# Designing a minibinder against a ZrgA family zinc uptake protein

W155 is the landmark of this site: an exposed tryptophan on a target strand, flanked by Q154 and L156, with T36 close by. Around this greasy patch the target turns strongly charged. E40, E45, D49, D119 and E121 supply negative charge, while R123 and R125 form a small positive island. A binder here has to cover the patch and answer the charges around it.

The target is a ZrgA family zinc uptake protein from Spongiibacter, possibly one domain of it.

Target sequence: MLKTSGLIGLLTLALATHADEPALPRAHVHGQATLTVAVEGKALEIHLDSAAMNLLGFEHRANSQAEKRRLTALRKELGDVQQRLQLQGGQCRLREQWTNIDERFEPGSDEHRDGAHRDIEARYRFHCERPSTLRGLRTDLLSKYPALNLLSVQWLVGGRQGALTLDNSRDNVSFR

The binder is a 76-residue minibinder. Its first helix lies across the site, with W7 over the W155 patch, Y8 and K12 facing the acidic residues, and E5 near R125.

Starting binder sequence: MTLGEVWYLLVKYTGNESAPGAKFEKDGSLKWKFKDGSESTYKIKDNKLYVKSPKGEEKFENLDDWEKAFRKSLLQ

Here is the predicted structure of the unmutated complex.
Amino acid sequence: MLKTSGLIGLLTLALATHADEPALPRAHVHGQATLTVAVEGKALEIHLDSAAMNLLGFEHRANSQAEKRRLTALRKELGDVQQRLQLQGGQCRLREQWTNIDERFEPGSDEHRDGAHRDIEARYRFHCERPSTLRGLRTDLLSKYPALNLLSVQWLVGGRQGALTLDNSRDNVSFR
Amino acid sequence: MTLGEVWYLLVKYTGNESAPGAKFEKDGSLKWKFKDGSESTYKIKDNKLYVKSPKGEEKFENLDDWEKAFRKSLLQ
Repeated sequence: MLKTSGLIGLLTLALATHADEPALPRAHVHGQATLTVAVEGKALEIHLDSAAMNLLGFEHRANSQAEKRRLTALRKELGDVQQRLQLQGGQCRLREQWTNIDERFEPGSDEHRDGAHRDIEARYRFHCERPSTLRGLRTDLLSKYPALNLLSVQWLVGGRQGALTLDNSRDNVSFR
Repeated sequence: MTLGEVWYLLVKYTGNESAPGAKFEKDGSLKWKFKDGSESTYKIKDNKLYVKSPKGEEKFENLDDWEKAFRKSLLQ
């Protein structure tokens, strides 16, 4: 007698939100950025990941004219890879660079559901004629961006993984 | 798609607090050791990613598919 689940009403479920997966907690730290360097054969790839506040001074899409000018300046600064990231040895030449700035911060970009905080990402791909001669990396990121206090550098070079965190007293890393 | 990109994503999502051994094996695969001592091996063949872990073997058609699966596994 009854107790039958007679009518599952069309409880049209609230559609599963189409939200992107939430960013992991340790992907966004004010004052800190991560730099990774990987060598595979003659290919060298560098990733820079930073809270937007560290490099840009705000974490929303650019709205005001001052914000738009700052965004344009940052794009140019990160594009000047020879000043930002000086590879020591390797005979490396830049082949490709990319940032997420156009997708995340330009006017008219939609607010994404994957976080209230936005990160700047930059990727640089090099071809190195003599990768075995790579000795290290010098960077001006900590002096160029005063809001950035720590740079966590990790590398996979010559089959070896290493790590070093830089502060304002140091601008270089040895991979050996 | 490269193993260097796989390594980058492993570092990005597991954090840099650990110093696990990432190592290229002599067959060209990438070995990664997690903090709990478990290991995964990564190989690229025909522009597909092959992952060997204690849970078994998986194939991914591209880096984005693997990245999404990997991020999801870390939320558990």

The structures are models, and every effect on binding described here comes from a computed interface score, not from an experiment. Each mutant is compared with the parent, the best design so far, and replaces it only if it comes out ahead.

## W to F at position 7

W7, in helix 1, lies against T36, V37, A38, Q154, W155, L156 and Q161, and also hydrogen-bonds to Q161. The swap keeps an aromatic ring but makes it smaller and removes its polar group.

The mutant comes out ahead in the prediction and becomes the parent. F7 still covers T36, Q154, W155 and L156, but gives up the rest. The binder resettles, and the backbone of E5 now hydrogen-bonds to E45, while that of G4 lets go of E40. Perhaps a smaller, purely nonpolar ring suits the patch better.

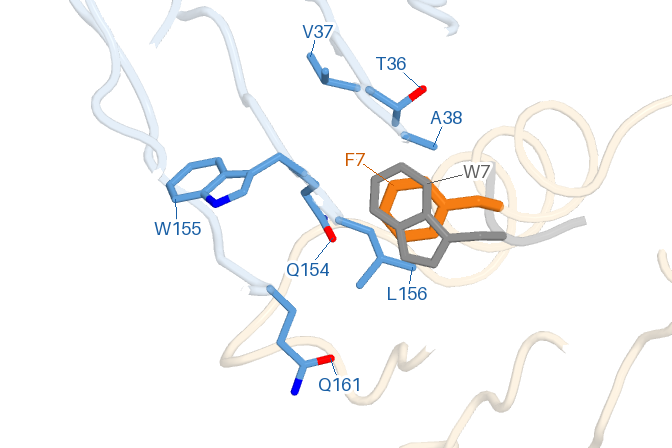
W to F at position 7, old side chain gray and new one orange, with target residues including T36, Q154, W155 and L156 in blue. Each close-up shows one of several predicted models, with close polar atoms joined by dashes; the discussion ignores those that don't recur across predictions.

## E to K at position 17

E17 sits in the loop after helix 1 and has no lasting contact with the target. The swap reverses its charge.

Computed binding stays about level, so the parent is kept. K17 finds no partner either, although the binder's placement moves a little. With no contact before or after, a small effect is unsurprising.

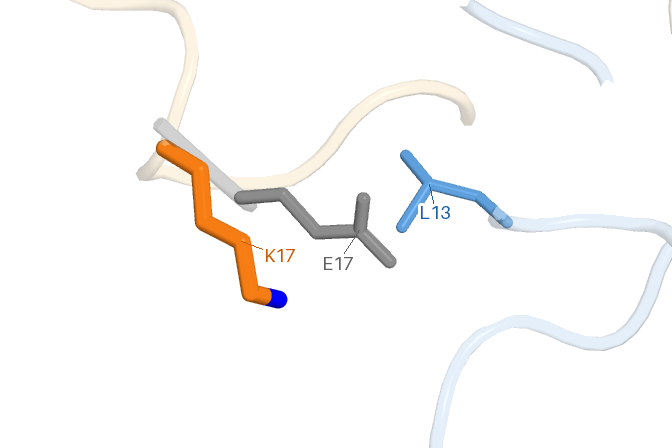
E to K at position 17, with L13 the nearest target residue drawn.

## T to I at position 41

T41 is on strand 3 of the binder, away from the target. Isoleucine makes it more greasy.

The prediction hardly separates mutant and parent, and the parent stays. I41 also remains clear of the target. A22 now rests against L156, but that brings no visible gain.

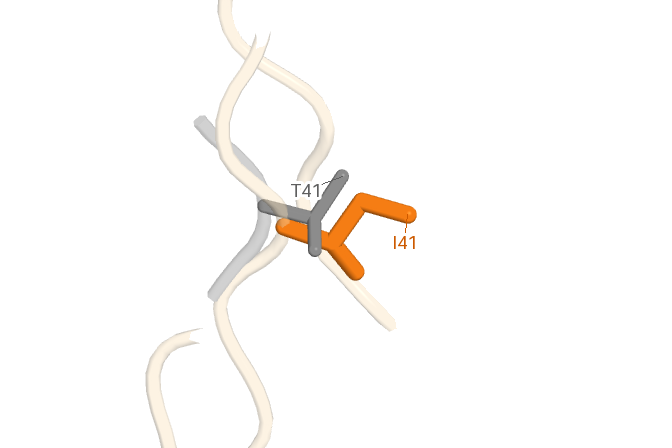
T to I at position 41, where no target residue is close enough to be drawn.

## Y to E at position 8, Y to A at position 13, L to R at position 75

Y8 lies against H47 and hydrogen-bonds to D49. Y13, further along helix 1, touches P25, and L75 in helix 2 touches L24. All three are replaced together.

This triple mutant is expected to be a weaker binder, and the parent stays. E8 touches T36 and H47 and hydrogen-bonds to H47, but its negative charge sits near D49. A13 and R75 lose their contacts, and E5 loses its salt bridge with R125. Repulsion at position 8 may contribute, though the swaps cannot be separated.

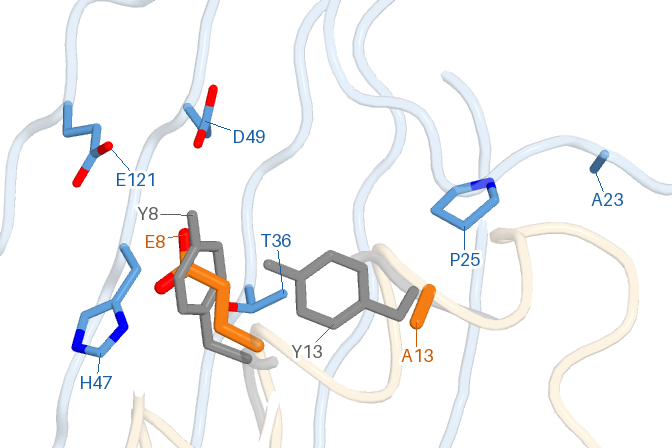
Y to E at position 8 and Y to A at position 13, with target residues including P25, H47 and D49.

## S to N at position 18

S18 is a loop residue with no lasting target contact. Asparagine is larger and still polar.

Predicted affinity is essentially unchanged, and the parent carries on. N18 only grazes Q154 and Q161, probably too little to matter.

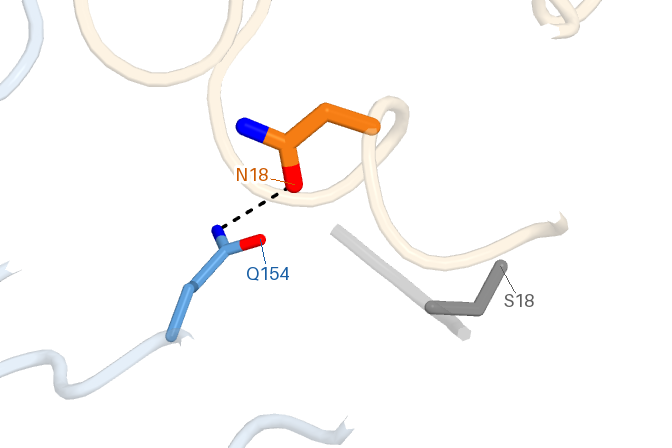
S to N at position 18, beside target residue Q154.

## E to K at position 17, S to N at position 18, W to Y at position 32

The two loop swaps return, now joined by one on strand 2. None of the three parent residues has a lasting contact with the target.

Computed binding goes up, and this mutant becomes the new parent, carrying all three swaps. K17 now hydrogen-bonds to Q32 and lies against S152, while N18 brushes A163. Y32 stays off the target. Elsewhere, K12 settles against D49 and A22 against L156. Neither loop swap helped alone, and W to Y was not tried alone, so the gain belongs to the set.

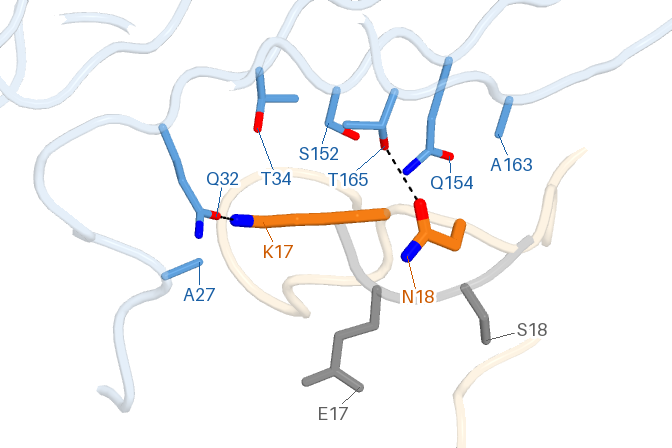
E to K at position 17 and S to N at position 18, with target residues including Q32, S152 and A163.

## V to S at position 11

V11, one helical turn on from F7, rests against T36 and Q154. Serine is smaller and polar.

The swap is predicted to destabilize the complex badly, so the parent stays. S11 scarcely reaches T36 and Q154. The binder shifts, losing the backbone hydrogen bonds from L3 and G4 to E40 and the contact between A22 and L156. The likely cause is the loss of a nonpolar side chain from the middle of the interface.

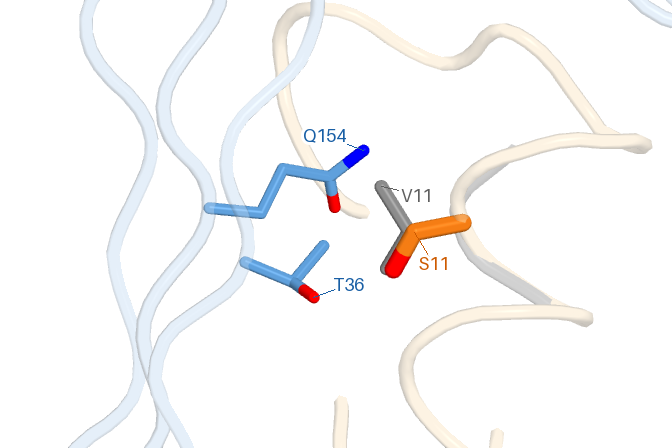
V to S at position 11, with target residues T36 and Q154.

## L to V at position 75

L75, near the end of helix 2, touches L24 and P25. Valine is a shorter nonpolar side chain.

Mutant and parent come out nearly even, and the parent is retained. V75 keeps L24 but not P25. This edge contact seems to tolerate a little trimming.

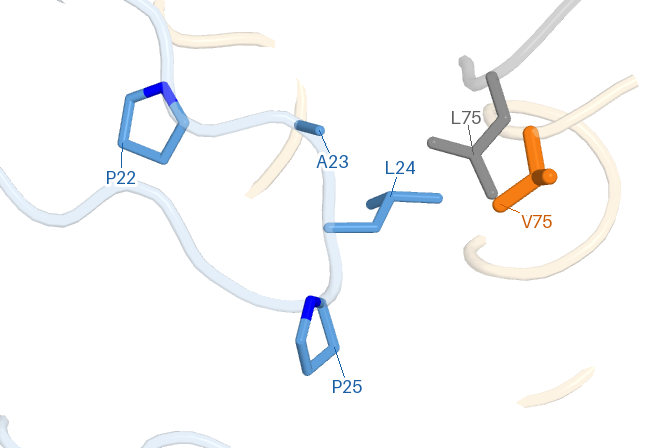
L to V at position 75, with target residues P22, A23, L24 and P25.

## E to K at position 67

E67 is in helix 2, with no lasting target contact. The swap exchanges a negative charge for a positive one.

The mutant is expected to be a stronger binder, and it becomes the parent. K67 itself still has no steady partner. K12 trades its salt bridge with E121 for one with D119, and the G4 backbone bond to E40 disappears. These contacts do not explain the gain.

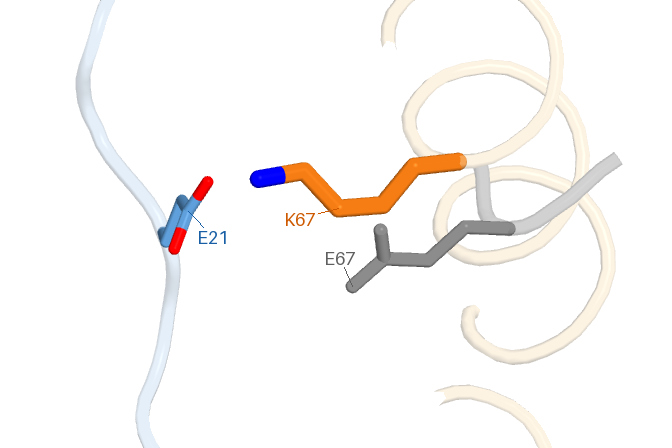
E to K at position 67, with E21 the nearest target residue drawn.

## K to E at position 12

K12 sits among acids, lying against D49 and forming salt bridges with D49 and D119. Glutamate reverses its charge.

Predicted affinity falls steeply, and the parent stays. E12 touches T34 and D49 and hydrogen-bonds to T34, but its charge now matches that of D49. Y8 also loses its hydrogen bond to E121. Attraction has probably been replaced by repulsion.

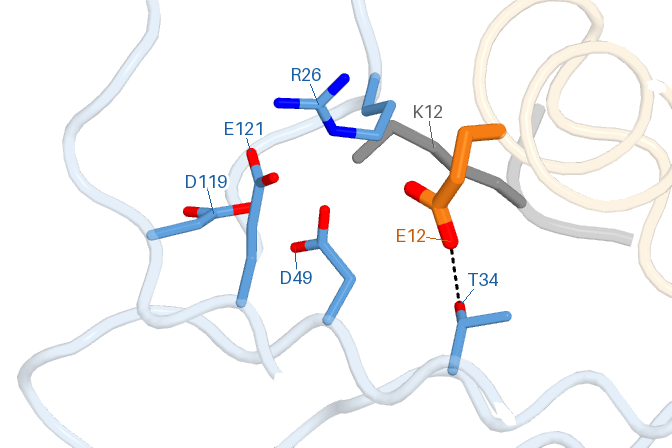
K to E at position 12, with target residues including T34, D49, D119 and E121.

## Y to T at position 8, N to F at position 18, F to L at position 24

Y8 lies against H47 and D49 and hydrogen-bonds to D49 and E121. N18 grazes Q154 and A163. F24, on strand 1, covers A38, E40 and L156.

The triple mutant falls far behind in the prediction, leaving the parent in place. T8 touches H47 and hydrogen-bonds to T36, F18 gains A163, and L24 moves to G159. E5 loses its bonds to E45 and R123. Two large aromatic contacts shrink at once, which may explain much of the drop, but not which swap matters most.

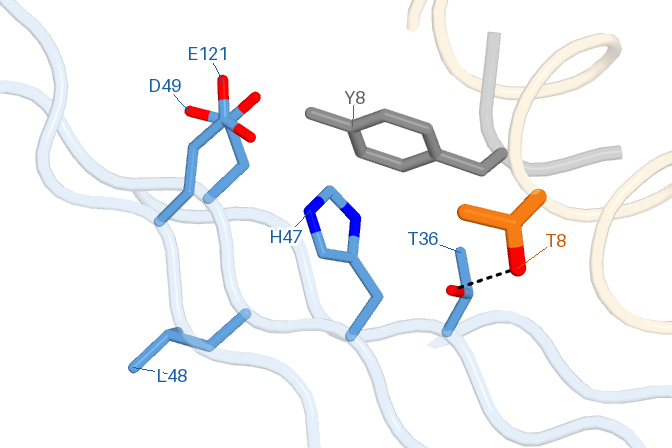
Y to T at position 8, with target residues including T36, H47, D49 and E121.

## K to W at position 12

K12 has the same acidic partners as before, D49 and D119. Tryptophan offers a large aromatic surface but no charge.

The swap is expected to reduce affinity severely, and the parent holds. W12 lies against A27, T34 and D49, so contact area is not what is missing. The salt bridges are gone, as is Y8's hydrogen bond to E121. Lost positive charge is the likeliest reason.

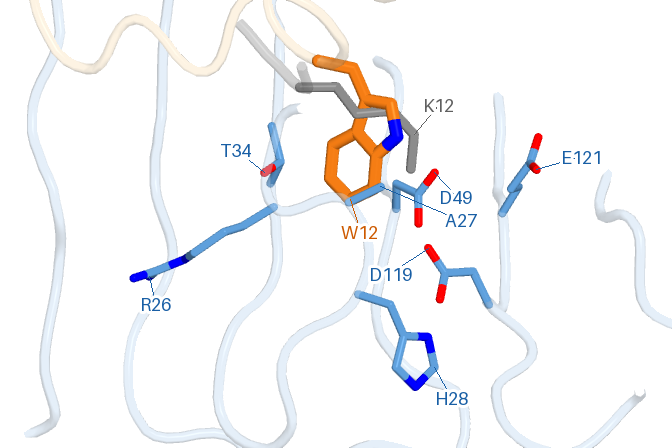
K to W at position 12, with target residues including A27, T34, D49 and D119.

## E to K at position 57

E57 lies on strand 5 without a lasting target contact. This is another swap from negative to positive.

Computed binding barely moves, and the parent remains. K57 touches nothing steadily. G4 regains its backbone bond to E40 while F7 loses W155, and neither change shows in the result.

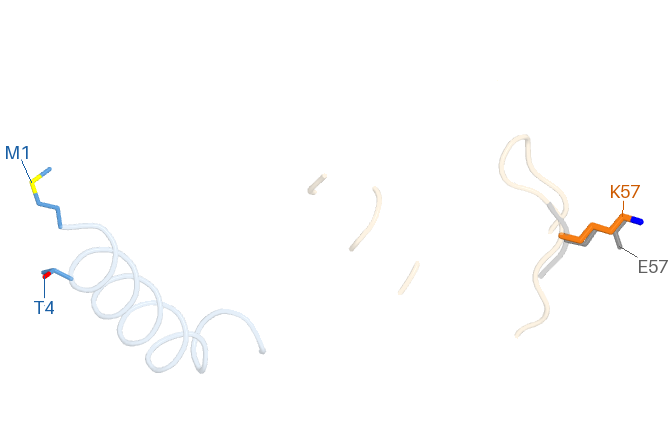
E to K at position 57, with M1 and T4 the nearest target residues drawn.

## T to W at position 14, K to P at position 35, K to T at position 72

T14, near the end of helix 1, grazes R26. K35, in a loop, and K72, in helix 2, have no lasting target contacts.

The mutant comes out behind in the prediction, so the parent stays. W14 reaches P22, P35 and T72 reach nothing, and K12 exchanges D119 for E121. The contacts do not show which swap is responsible.

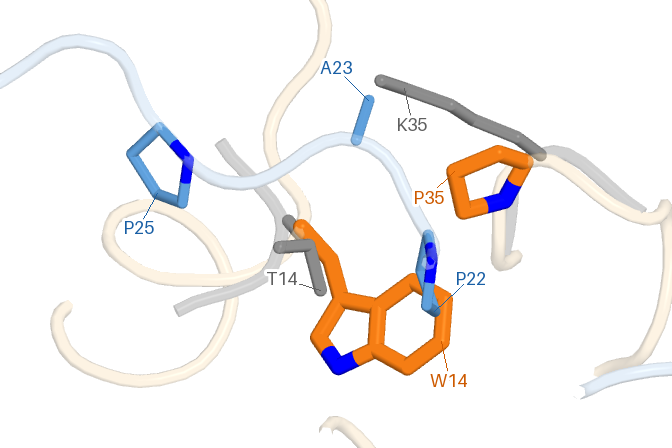
T to W at position 14 and K to P at position 35, with target residues P22, A23 and P25.

## E to D at position 5, F to Y at position 7, Y to R at position 13

E5 forms salt bridges with R123 and R125, and its backbone hydrogen-bonds to E45. F7 covers T36, Q154, W155 and L156. Y13 has no steady contact.

Computed binding goes down, and the parent is kept. D5 holds R125 and gains H47, but loses R123 and sits near the like-charged E45. Y7 hydrogen-bonds to the backbone of W155 yet no longer lies against its ring. R13 finds no partner. The shorter acid may be part of the cause, but the swaps came together.

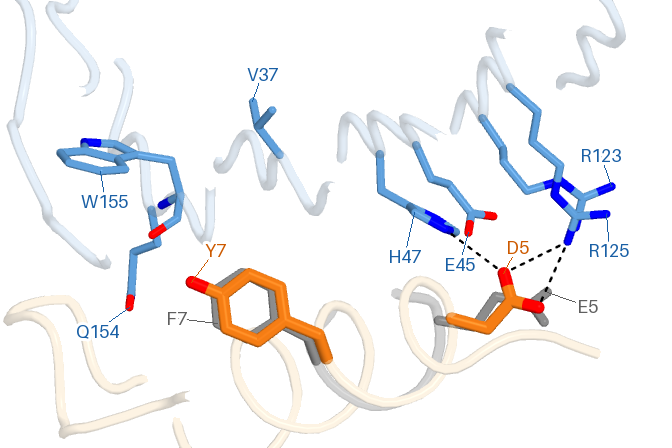
E to D at position 5 and F to Y at position 7, with target residues including E45, R123, R125 and W155.

## Y to W at position 8, A to H at position 22, K to E at position 67

Y8 again engages H47, D49 and E121. A22, in a loop, rests against L156. K67 has no steady contact, and this swap restores the original glutamate.

The mutant is predicted to bind far more weakly, and the parent stands. W8 touches H47 and E121 but loses both hydrogen bonds, H22 only skims Q154, L156 and Q161, and F7 loses W155. Losing the tyrosine's polar group may hurt, though the three effects are not separated.

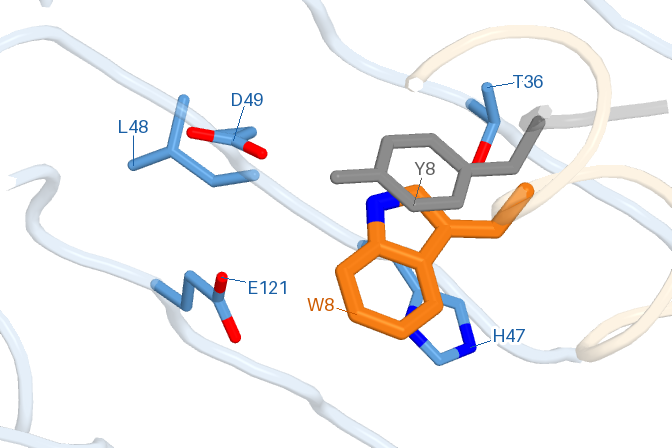
Y to W at position 8, with target residues including H47, D49 and E121.

## The best design

The best design overall is the parent from E to K at position 67. It carries F7, K17, N18, Y32 and K67, and is predicted to bind far better than the starting design.

Final binder sequence: MTLGEVFYLLVKYTGNKNAPGAKFEKDGSLKYKFKDGSESTYKIKDNKLYVKSPKGEEKFENLDDWKKAFRKSLLQ

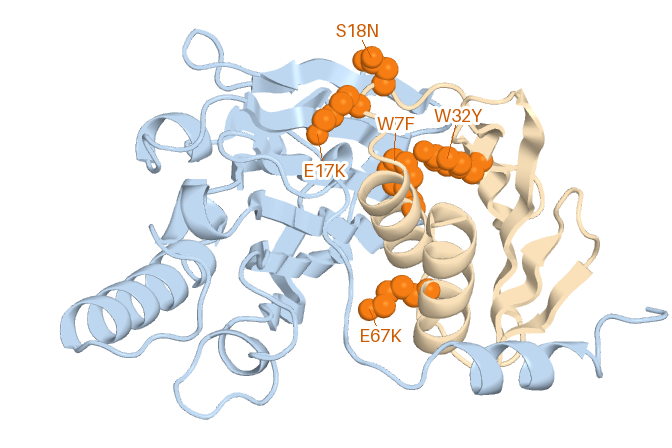
The whole final complex, target pale blue and binder pale orange, with the side chains that differ from the start as orange spheres.

## What this target wants from a binder

The predictions favor a first helix that is nonpolar in the middle and charged or polar at its edges. Position 7 wants an aromatic side chain against W155 and L156, with F ahead of W; Y was tried only in a losing group. Position 11 wants a nonpolar side chain such as V against T36 and Q154, not a small polar one.

Position 12 carries the clearest charge lesson. Among D49, D119 and E121 it needs a positive side chain, and both an acid and a neutral aromatic were predicted to cost a great deal.

At position 8, Y pairs ring contact with hydrogen bonds to the acids. E, T and W all sat in losing groups, so keeping Y is sensible but not proven. The same caution applies to E at position 5, facing R123 and R125, to F at position 24, and to a small A at position 22 beside L156.

Position 75 accepts L or V. Position 67 favors K over E, for reasons the contacts do not reveal. Since positions 17 and 57 showed no gain from the same swap alone, added positive charge is not a general remedy. Above all, avoid placing acids beside the target's own, or trading nonpolar contact at the center for polarity.